Swaps in an antibody against a DUF4314 domain-containing protein

The target is a DUF4314 domain-containing protein from the Parcubacteria group.

Target sequence (residues unprefixed): MPTFLSDVPWEKLRVGQKVRSVLGNIGIITKLFMDRGEPTIEIRWEGIEHSSVIYHYWGEHIIFEEKL

Starting antibody Fv (heavy chain H: and light chain L:, each numbered sequentially): VH: QVQLQQSGAELMKPGASVKISCKATGYTFTKYHMAWVKQRPGHGLEWIGEINPKNGAANYNEKFKGKATFTADTSSNTAYMQLSSLTSEDSAVYYCARNNKRQSGYAYWGQGTTLTVSS VL: DIQMTQTTSSLSASLGDRVTISCRASQDIIGELNWYQQKPDGTVKLLIYYAAFLQSGVPSRFSGSGSGTDYSLTISNLEQEDIATYFCQQDFTTTWTFGGGTKLEIK

Structure prediction before any mutation:
Amino acid sequence: MPTFLSDVPWEKLRVGQKVRSVLGNIGIITKLFMDRGEPTIEIRWEGIEHSSVIYHYWGEHIIFEEKL
Amino acid sequence: QVQLQQSGAELMKPGASVKISCKATGYTFTKYHMAWVKQRPGHGLEWIGEINPKNGAANYNEKFKGKATFTADTSSNTAYMQLSSLTSEDSAVYYCARNNKRQSGYAYWGQGTTLTVSS
Amino acid sequence: DIQMTQTTSSLSASLGDRVTISCRASQDIIGELNWYQQKPDGTVKLLIYYAAFLQSGVPSRFSGSGSGTDYSLTISNLEQEDIATYFCQQDFTTTWTFGGGTKLEIK
Repeated sequence: MPTFLSDVPWEKLRVGQKVRSVLGNIGIITKLFMDRGEPTIEIRWEGIEHSSVIYHYWGEHIIFEEKL
Repeated sequence: QVQLQQSGAELMKPGASVKISCKATGYTFTKYHMAWVKQRPGHGLEWIGEINPKNGAANYNEKFKGKATFTADTSSNTAYMQLSSLTSEDSAVYYCARNNKRQSGYAYWGQGTTLTVSS
Repeated sequence: DIQMTQTTSSLSASLGDRVTISCRASQDIIGELNWYQQKPDGTVKLLIYYAAFLQSGVPSRFSGSGSGTDYSLTISNLEQEDIATYFCQQDFTTTWTFGGGTKLEIK
């Protein structure tokens, strides 16, 4: 069963953990920080020059690829 | 059936403040963020920001900091946007919008609230 | 911020035509792009998410394509009800941005 990134408790997320987009892109969490009180995640995607920056709660469309 | 029902049109004078509401039905209000979008005639759509109704945290487009303030009332399932220090540039249609489940995009939009600011 | 550009602001086509509307991002957004239809009465509807996935209830004559910085919405077999303005929007970052819109008219 896939686990969505938004369903992983914030305190269990770590830099270096793998994620996958619903389009199949493979990514790595590169930064975890608070943006004006909101838990925020930076993801570097394989083969892609720029990283995405999303709120943790927006992770309903990003699959967490690690064991909890 | 997800529905977002916005408050009615507003006619305001420069310098005033206005509060636009967005009542949500058909889903669990606290599970999804609510976004606000501005549309002036001929200017397309501008994202104002969003609020997490569960904890009240808000993220604003830098352009709208100090202009817009978001709140949410979980007892009435209603999101609010207050616009302060109104000018003619604030005359627009304002929408609330909510994300899809487990997808991206905003599948659910309110009907829009027209704000007219005139001297 | 990521800028979304729709260089064609308006476009006329005939019923039954195949129409393509373009959108360009200021950086690679890996398909994190959505398309919306706004009818003349102001009603807004999501058409396409993740560049190419059709939203439930949207006719199959709508399709999306693209990658990297360049994306397209295609409407095949144009119908009268397709009179609308079409917007692209990115959600690659925490700040949404929209394209300027492309108004489609049926001649």

All structures and binding outcomes here are computed, not measured.

L:Y50 in CDR-L2 rests against target V22, L23 and H61 and hydrogen-bonds to H61. Would you classify the L:Y50K variant as enhancing, reducing or neutral for predicted affinity?

Prediction: Neutral. Lysine keeps only the packing against H61, while H:N99 gains contact with W58 and H:K101 with Y57, perhaps in compensation. The starting design stays.

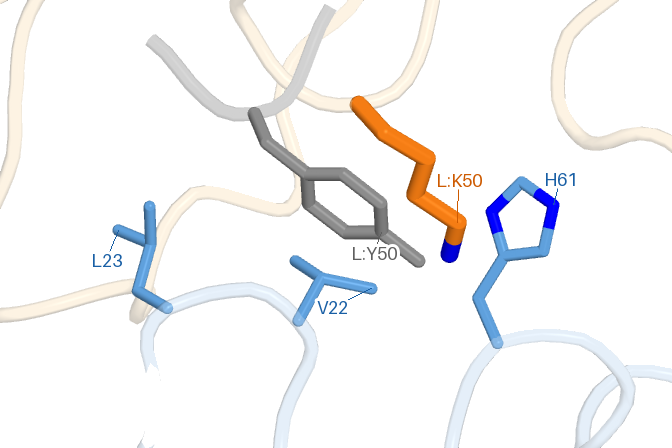
L:Y50K near V22, L23 and H61, with the old side chain gray, the new one orange and target residues blue. In every panel, a dashed line is a polar contact in that particular model; some don't hold up in repeat predictions, and the text doesn't count them.

H:N100 in CDR-H3 only grazes E60. Does modelled binding get worse or better with H:N100L?

Prediction: Most likely neither. Leucine finds no lasting contact, and L:Y50 loses its hydrogen bond to H61. The position seems to contribute little, and the swap is dropped.

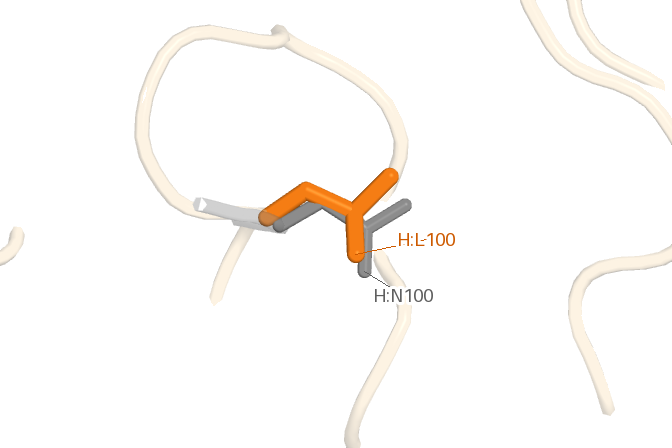
H:N100L, with the old binder overlaid on the new pose and no target residue close enough to draw.

L:E32 in CDR-L1 just brushes H61. Is L:E32F expected to give a better, worse or equivalent binder?

Prediction: A better binder. Phenylalanine lies against I54 and H61, and L:D91 gains contact with W58. Removing a charge from beside nonpolar I54 probably helps. This variant becomes the best design so far.

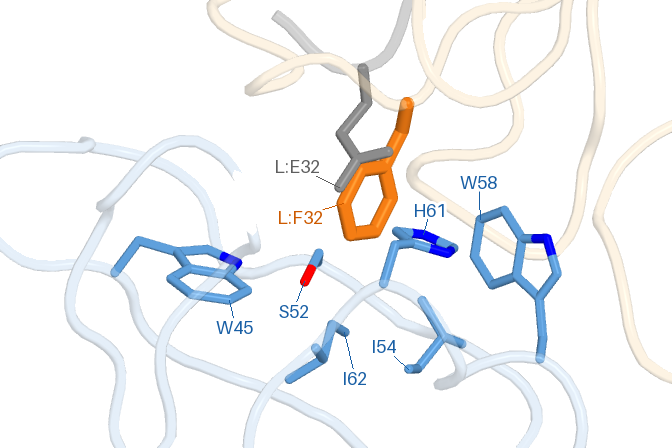
L:E32F among target W45, S52, I54, W58, H61 and I62.

L:T93 in CDR-L3 scarcely reaches V53. In your view, does L:T93I make the modelled antibody stick better?

Prediction: No, binding stays roughly where it was. Isoleucine meets S52 and packing grows elsewhere, but heavy-chain hydrogen bonds to E38 and R36 disappear. These changes may cancel, and threonine stays.

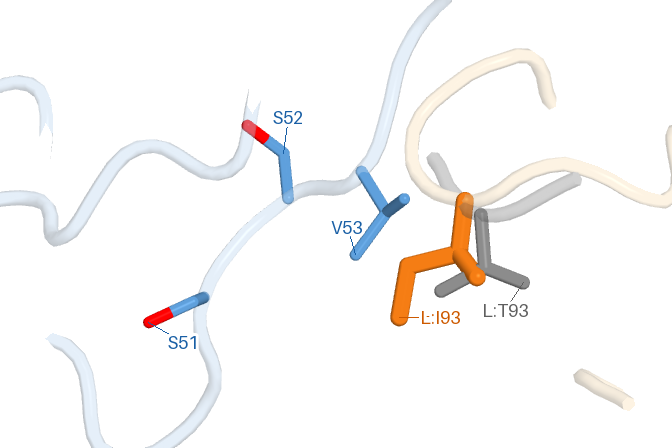
L:T93I beside target S51, S52 and V53.

L:I30 in CDR-L1 nestles against N25, W45 and I48. What does L:I30Y do to predicted affinity?

Prediction: Lowers it sharply. The antibody cannot be placed reliably on the target, so its new contacts are unknown. The tyrosine ring is probably too bulky for this spot, and the swap is discarded.

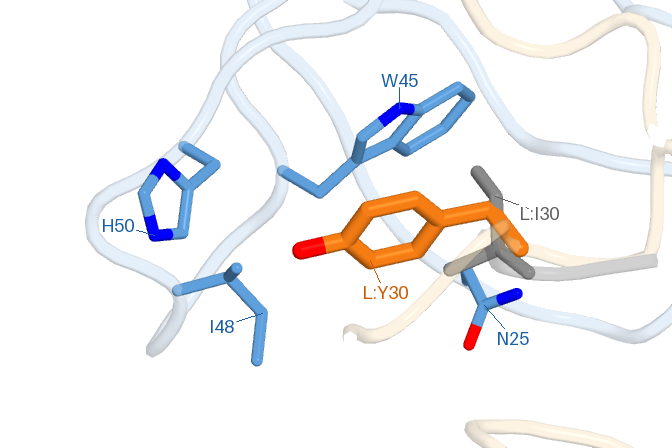
L:I30Y with target N25, W45, I48 and H50.

L:I30 touches N25, W45 and I48, while in CDR-L3 L:D91 touches W58 and L:T94 touches Y55. Do L:I30V, L:D91A and L:T94D together raise, lower or preserve computed binding?

Prediction: They preserve it. Valine keeps N25 and W45, alanine only skims V53, and the new aspartate sits near the similarly charged D35. Hydrogen bonds to E38 vanish, while L:Y49 and L:F53 gain contact with H61. Individual effects cannot be separated, and the variant is set aside.

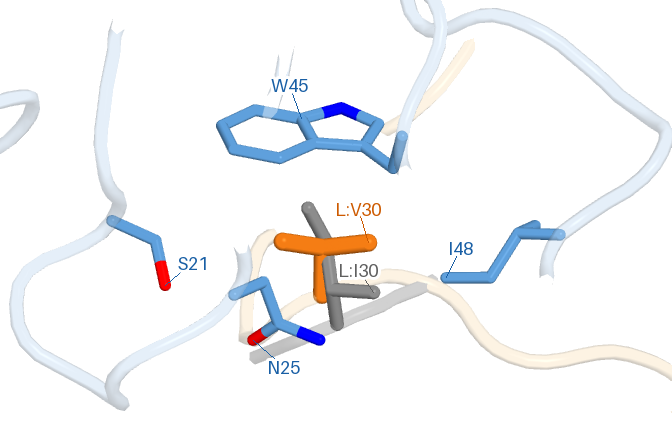
L:I30V near target S21, N25, W45 and I48.

L:Q27 in CDR-L1 leans on target H50. Is L:Q27S expected to be affinity-enhancing, affinity-reducing or neutral?

Prediction: Neutral. Serine hydrogen-bonds to that histidine instead, plausibly an even trade. Elsewhere, H:E50 gains a salt bridge with R36 and L:T94 leaves Y55. Glutamine stays.

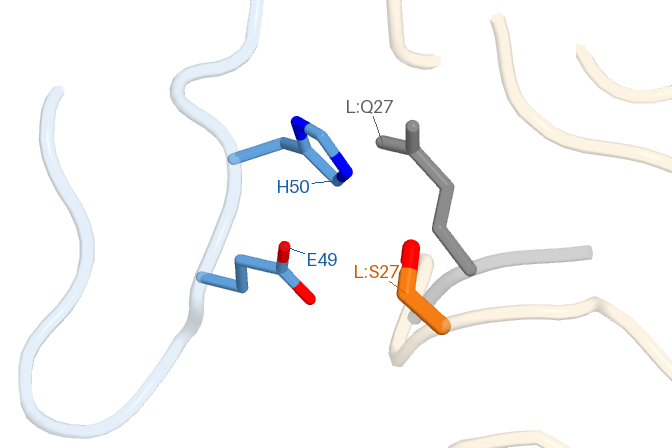
L:Q27S beside target E49 and H50.

L:F32 lies against I54 and H61. Can you tell whether predicted binding gets worse or better with L:F32N?

Prediction: Worse, most likely. Asparagine hydrogen-bonds to H61 but gives up I54, while L:D91 loses W58 and L:F92 loses target H50. A polar group seems ill suited to this largely nonpolar patch, so phenylalanine stays.

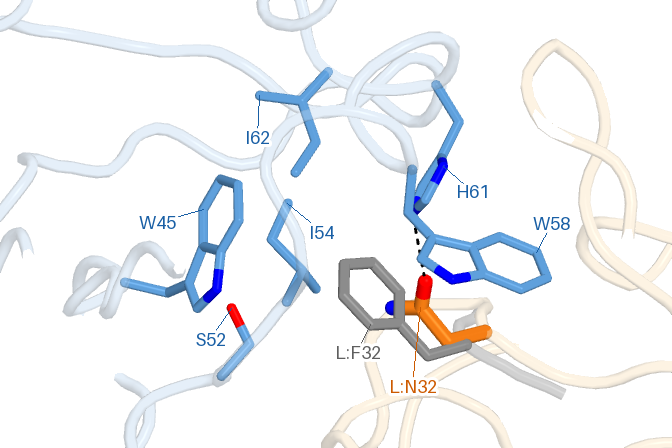
L:F32N among target W45, S52, I54, W58, H61 and I62.

H:R102 in CDR-H3 forms a salt bridge with D7 and touches E60. How would you evaluate H:R102L: a better, worse or equivalent predicted binder?

Prediction: A worse binder. Leucine loses the salt bridge and hardly reaches E60. These acidic target residues probably favor a positive partner, and arginine is retained.

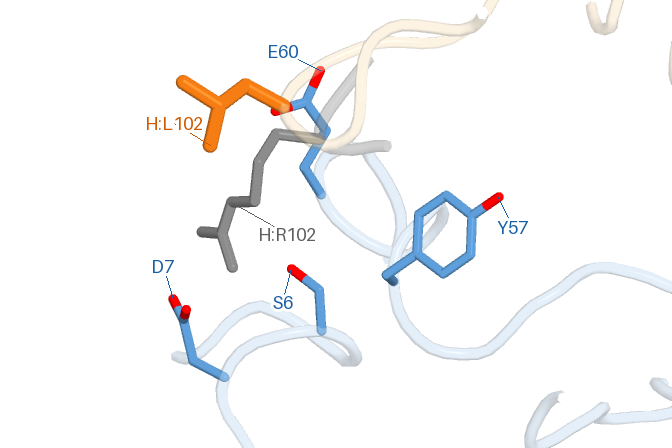
H:R102L near target S6, D7, Y57 and E60.

L:F32 still contacts I54 and H61 in the best design so far. Would you expect L:F32A to make the antibody stick better?

Prediction: No, binding stays about the same. Alanine has no stable target contact, though the heavy chain gains contacts with Y55 and Y57. Since glutamate and asparagine both trail phenylalanine, avoiding polarity here may matter more than having a ring. The swap is not kept.

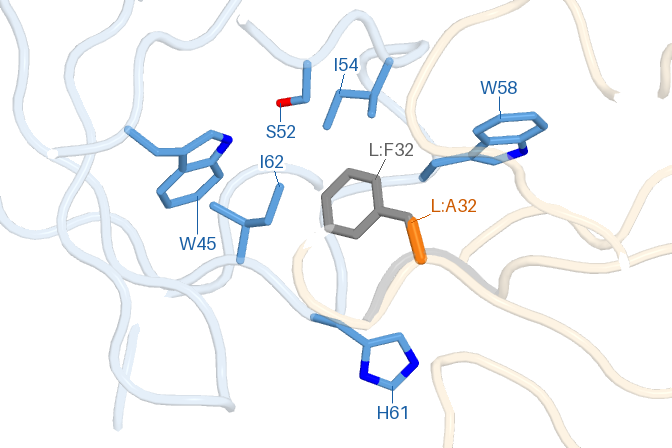
L:F32A among target W45, S52, I54, W58, H61 and I62.

H:N59 in CDR-H2 lightly brushes D35, R36 and Y55. What does H:N59Q do to modelled affinity?

Prediction: Nothing meaningful; affinity holds steady. The longer glutamine settles against R36, apparently adding too little to matter. Asparagine stays.

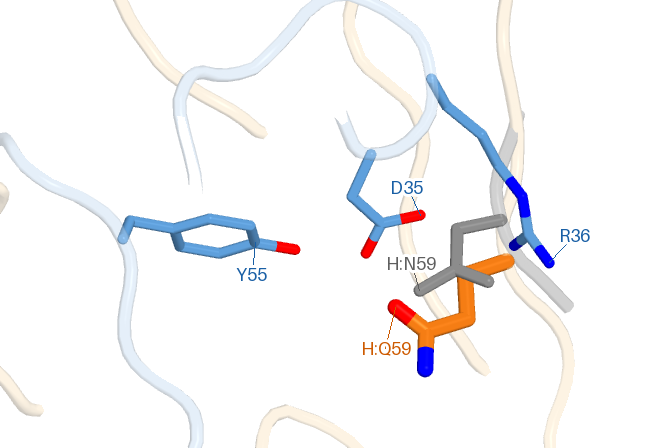
H:N59Q near target D35, R36 and Y55.

In CDR-H3, H:N99 hydrogen-bonds to Y57 and H:S104 grazes W58, while in CDR-L1 L:I30 touches N25, W45 and I48. Do H:N99R, H:S104P and L:I30V together raise, lower or preserve predicted binding?

Prediction: They raise it greatly. Arginine hydrogen-bonds to Y55 and Y57 and lies against Y55, despite the positive R36 nearby. Proline presses on W58, and valine keeps N25 and W45. H:E50 gains a salt bridge with R36, while hydrogen bonds to E38 are lost. Closer engagement of the target's aromatic residues may explain the gain, but no single swap can be credited. All three enter the best design so far.

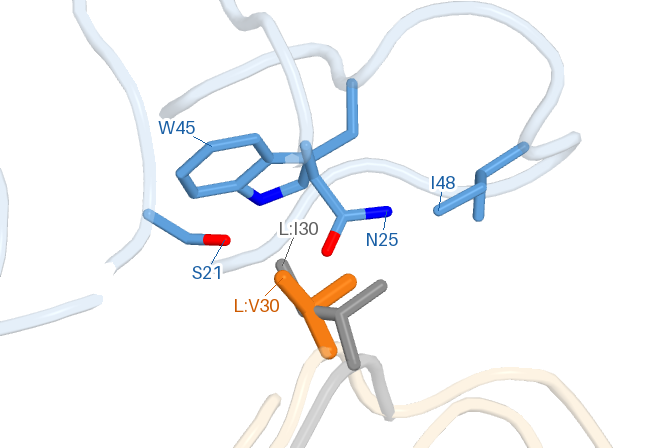
L:I30V near target S21, N25, W45 and I48.

H:G105 in CDR-H3 has no lasting contact with the target. Would you classify H:G105A as enhancing, reducing or neutral for computed affinity?

Prediction: Affinity-reducing. Alanine makes no lasting contact either, so direct contacts do not explain the result. Elsewhere, some contacts with R36 and H61 disappear as others form with W58 and S21. The loop may need glycine's small size or backbone freedom, and glycine stays.

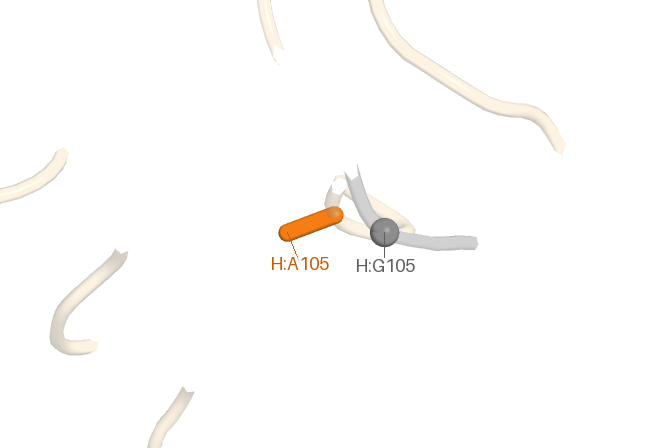
H:G105A, with no target residue close enough to draw.

In CDR-H3, H:N100 skims Y57 and H:Q103 hydrogen-bonds to E60, while in CDR-L1 L:V30 touches N25 and W45. Does modelled binding get worse or better with H:N100T, H:Q103P and L:V30I together?

Prediction: Worse, most likely. Isoleucine regains I48, but neither threonine nor proline holds a target contact. The antibody shifts, and H:E50 loses its salt bridge with R36. Losing the bonds to E60 and R36 may be the cost, though no swap is isolated. None is kept.

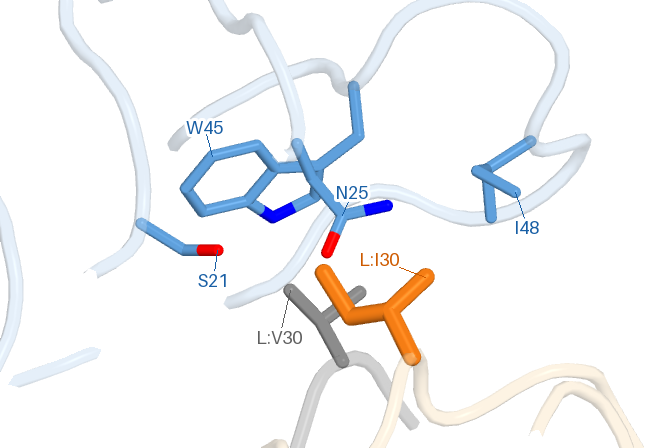
L:V30I near target S21, N25, W45 and I48.

L:A52 in CDR-L2 makes no consistent target contact. Is L:A52I expected to give a better, worse or equivalent binder?

Prediction: A better binder. Isoleucine reaches target L23, and L:Y50 gains contact with I62. The larger side chain probably extends hydrophobic packing across a gap that alanine cannot span. This variant becomes the best design so far.

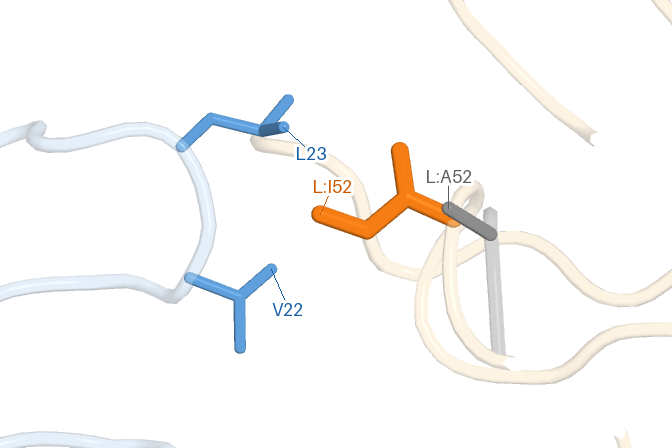
L:A52I beside target V22 and L23.

L:F53 in CDR-L2 rests on V22 and H61. In your view, does L:F53E make the modelled antibody stick better?

Prediction: No, it makes binding worse. Glutamate touches the same residues, and L:Y49 even gains a hydrogen bond to H61. The likely cost is placing a charge against nonpolar V22. Phenylalanine stays.

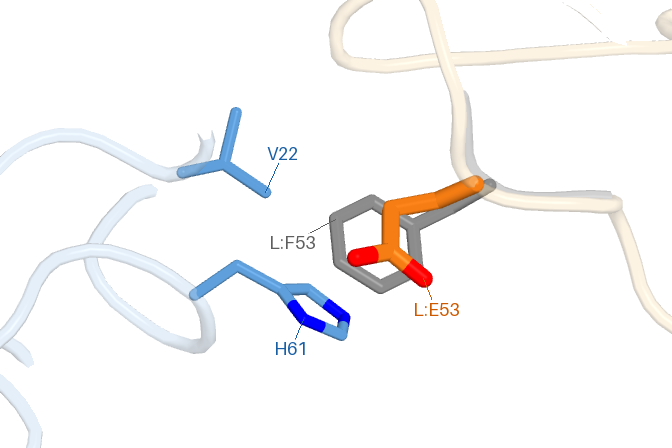
L:F53E beside target V22 and H61.

The best design overall carries H:N99R, H:S104P, L:I30V, L:E32F and L:A52I. It is predicted to bind far better than the starting design, and its interface is modelled with confidence.

Final sequence: VH: QVQLQQSGAELMKPGASVKISCKATGYTFTKYHMAWVKQRPGHGLEWIGEINPKNGAANYNEKFKGKATFTADTSSNTAYMQLSSLTSEDSAVYYCARRNKRQPGYAYWGQGTTLTVSS VL: DIQMTQTTSSLSASLGDRVTISCRASQDIVGFLNWYQQKPDGTVKLLIYYAIFLQSGVPSRFSGSGSGTDYSLTISNLEQEDIATYFCQQDFTTTWTFGGGTKLEIK

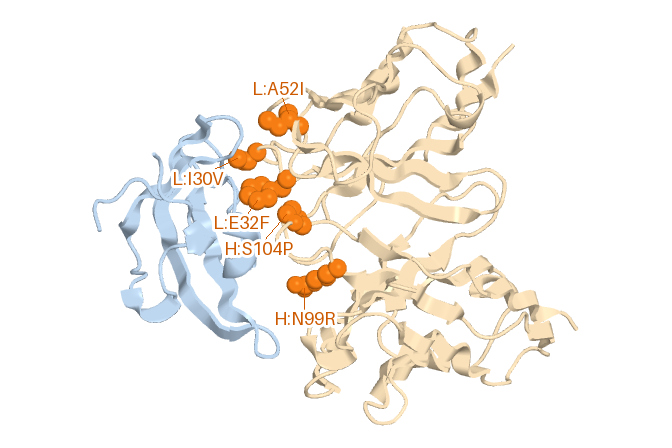
The whole final complex, with the target pale blue, the binder pale orange and side chains that differ from the start as orange spheres.

On the light chain, the predictions favor nonpolar side chains facing the target's hydrophobic patches. That means valine or isoleucine at L:30 beside W45, phenylalanine or alanine at L:32 near I54, isoleucine at L:52 against target L23, and phenylalanine at L:53 against V22. The aromatic L:F92 and L:W96 also carry the modelled interface, although no variant tests them.

On the heavy chain, the predictions favor a positive H:R102 near D7 and E60, and glycine at H:105. They also favor H:R99 bonding to Y55 and Y57 with H:P104 against W58, a pair tested only together with L:I30V. The acidic H:E50 facing R36 and the polar H:Q103 facing E60 look worth keeping, on less direct evidence. The predictions argue against a bulky ring at L:30, polar or acidic groups at L:32, a negative charge at L:53, losing the charge at H:102, and even a small side chain at H:105.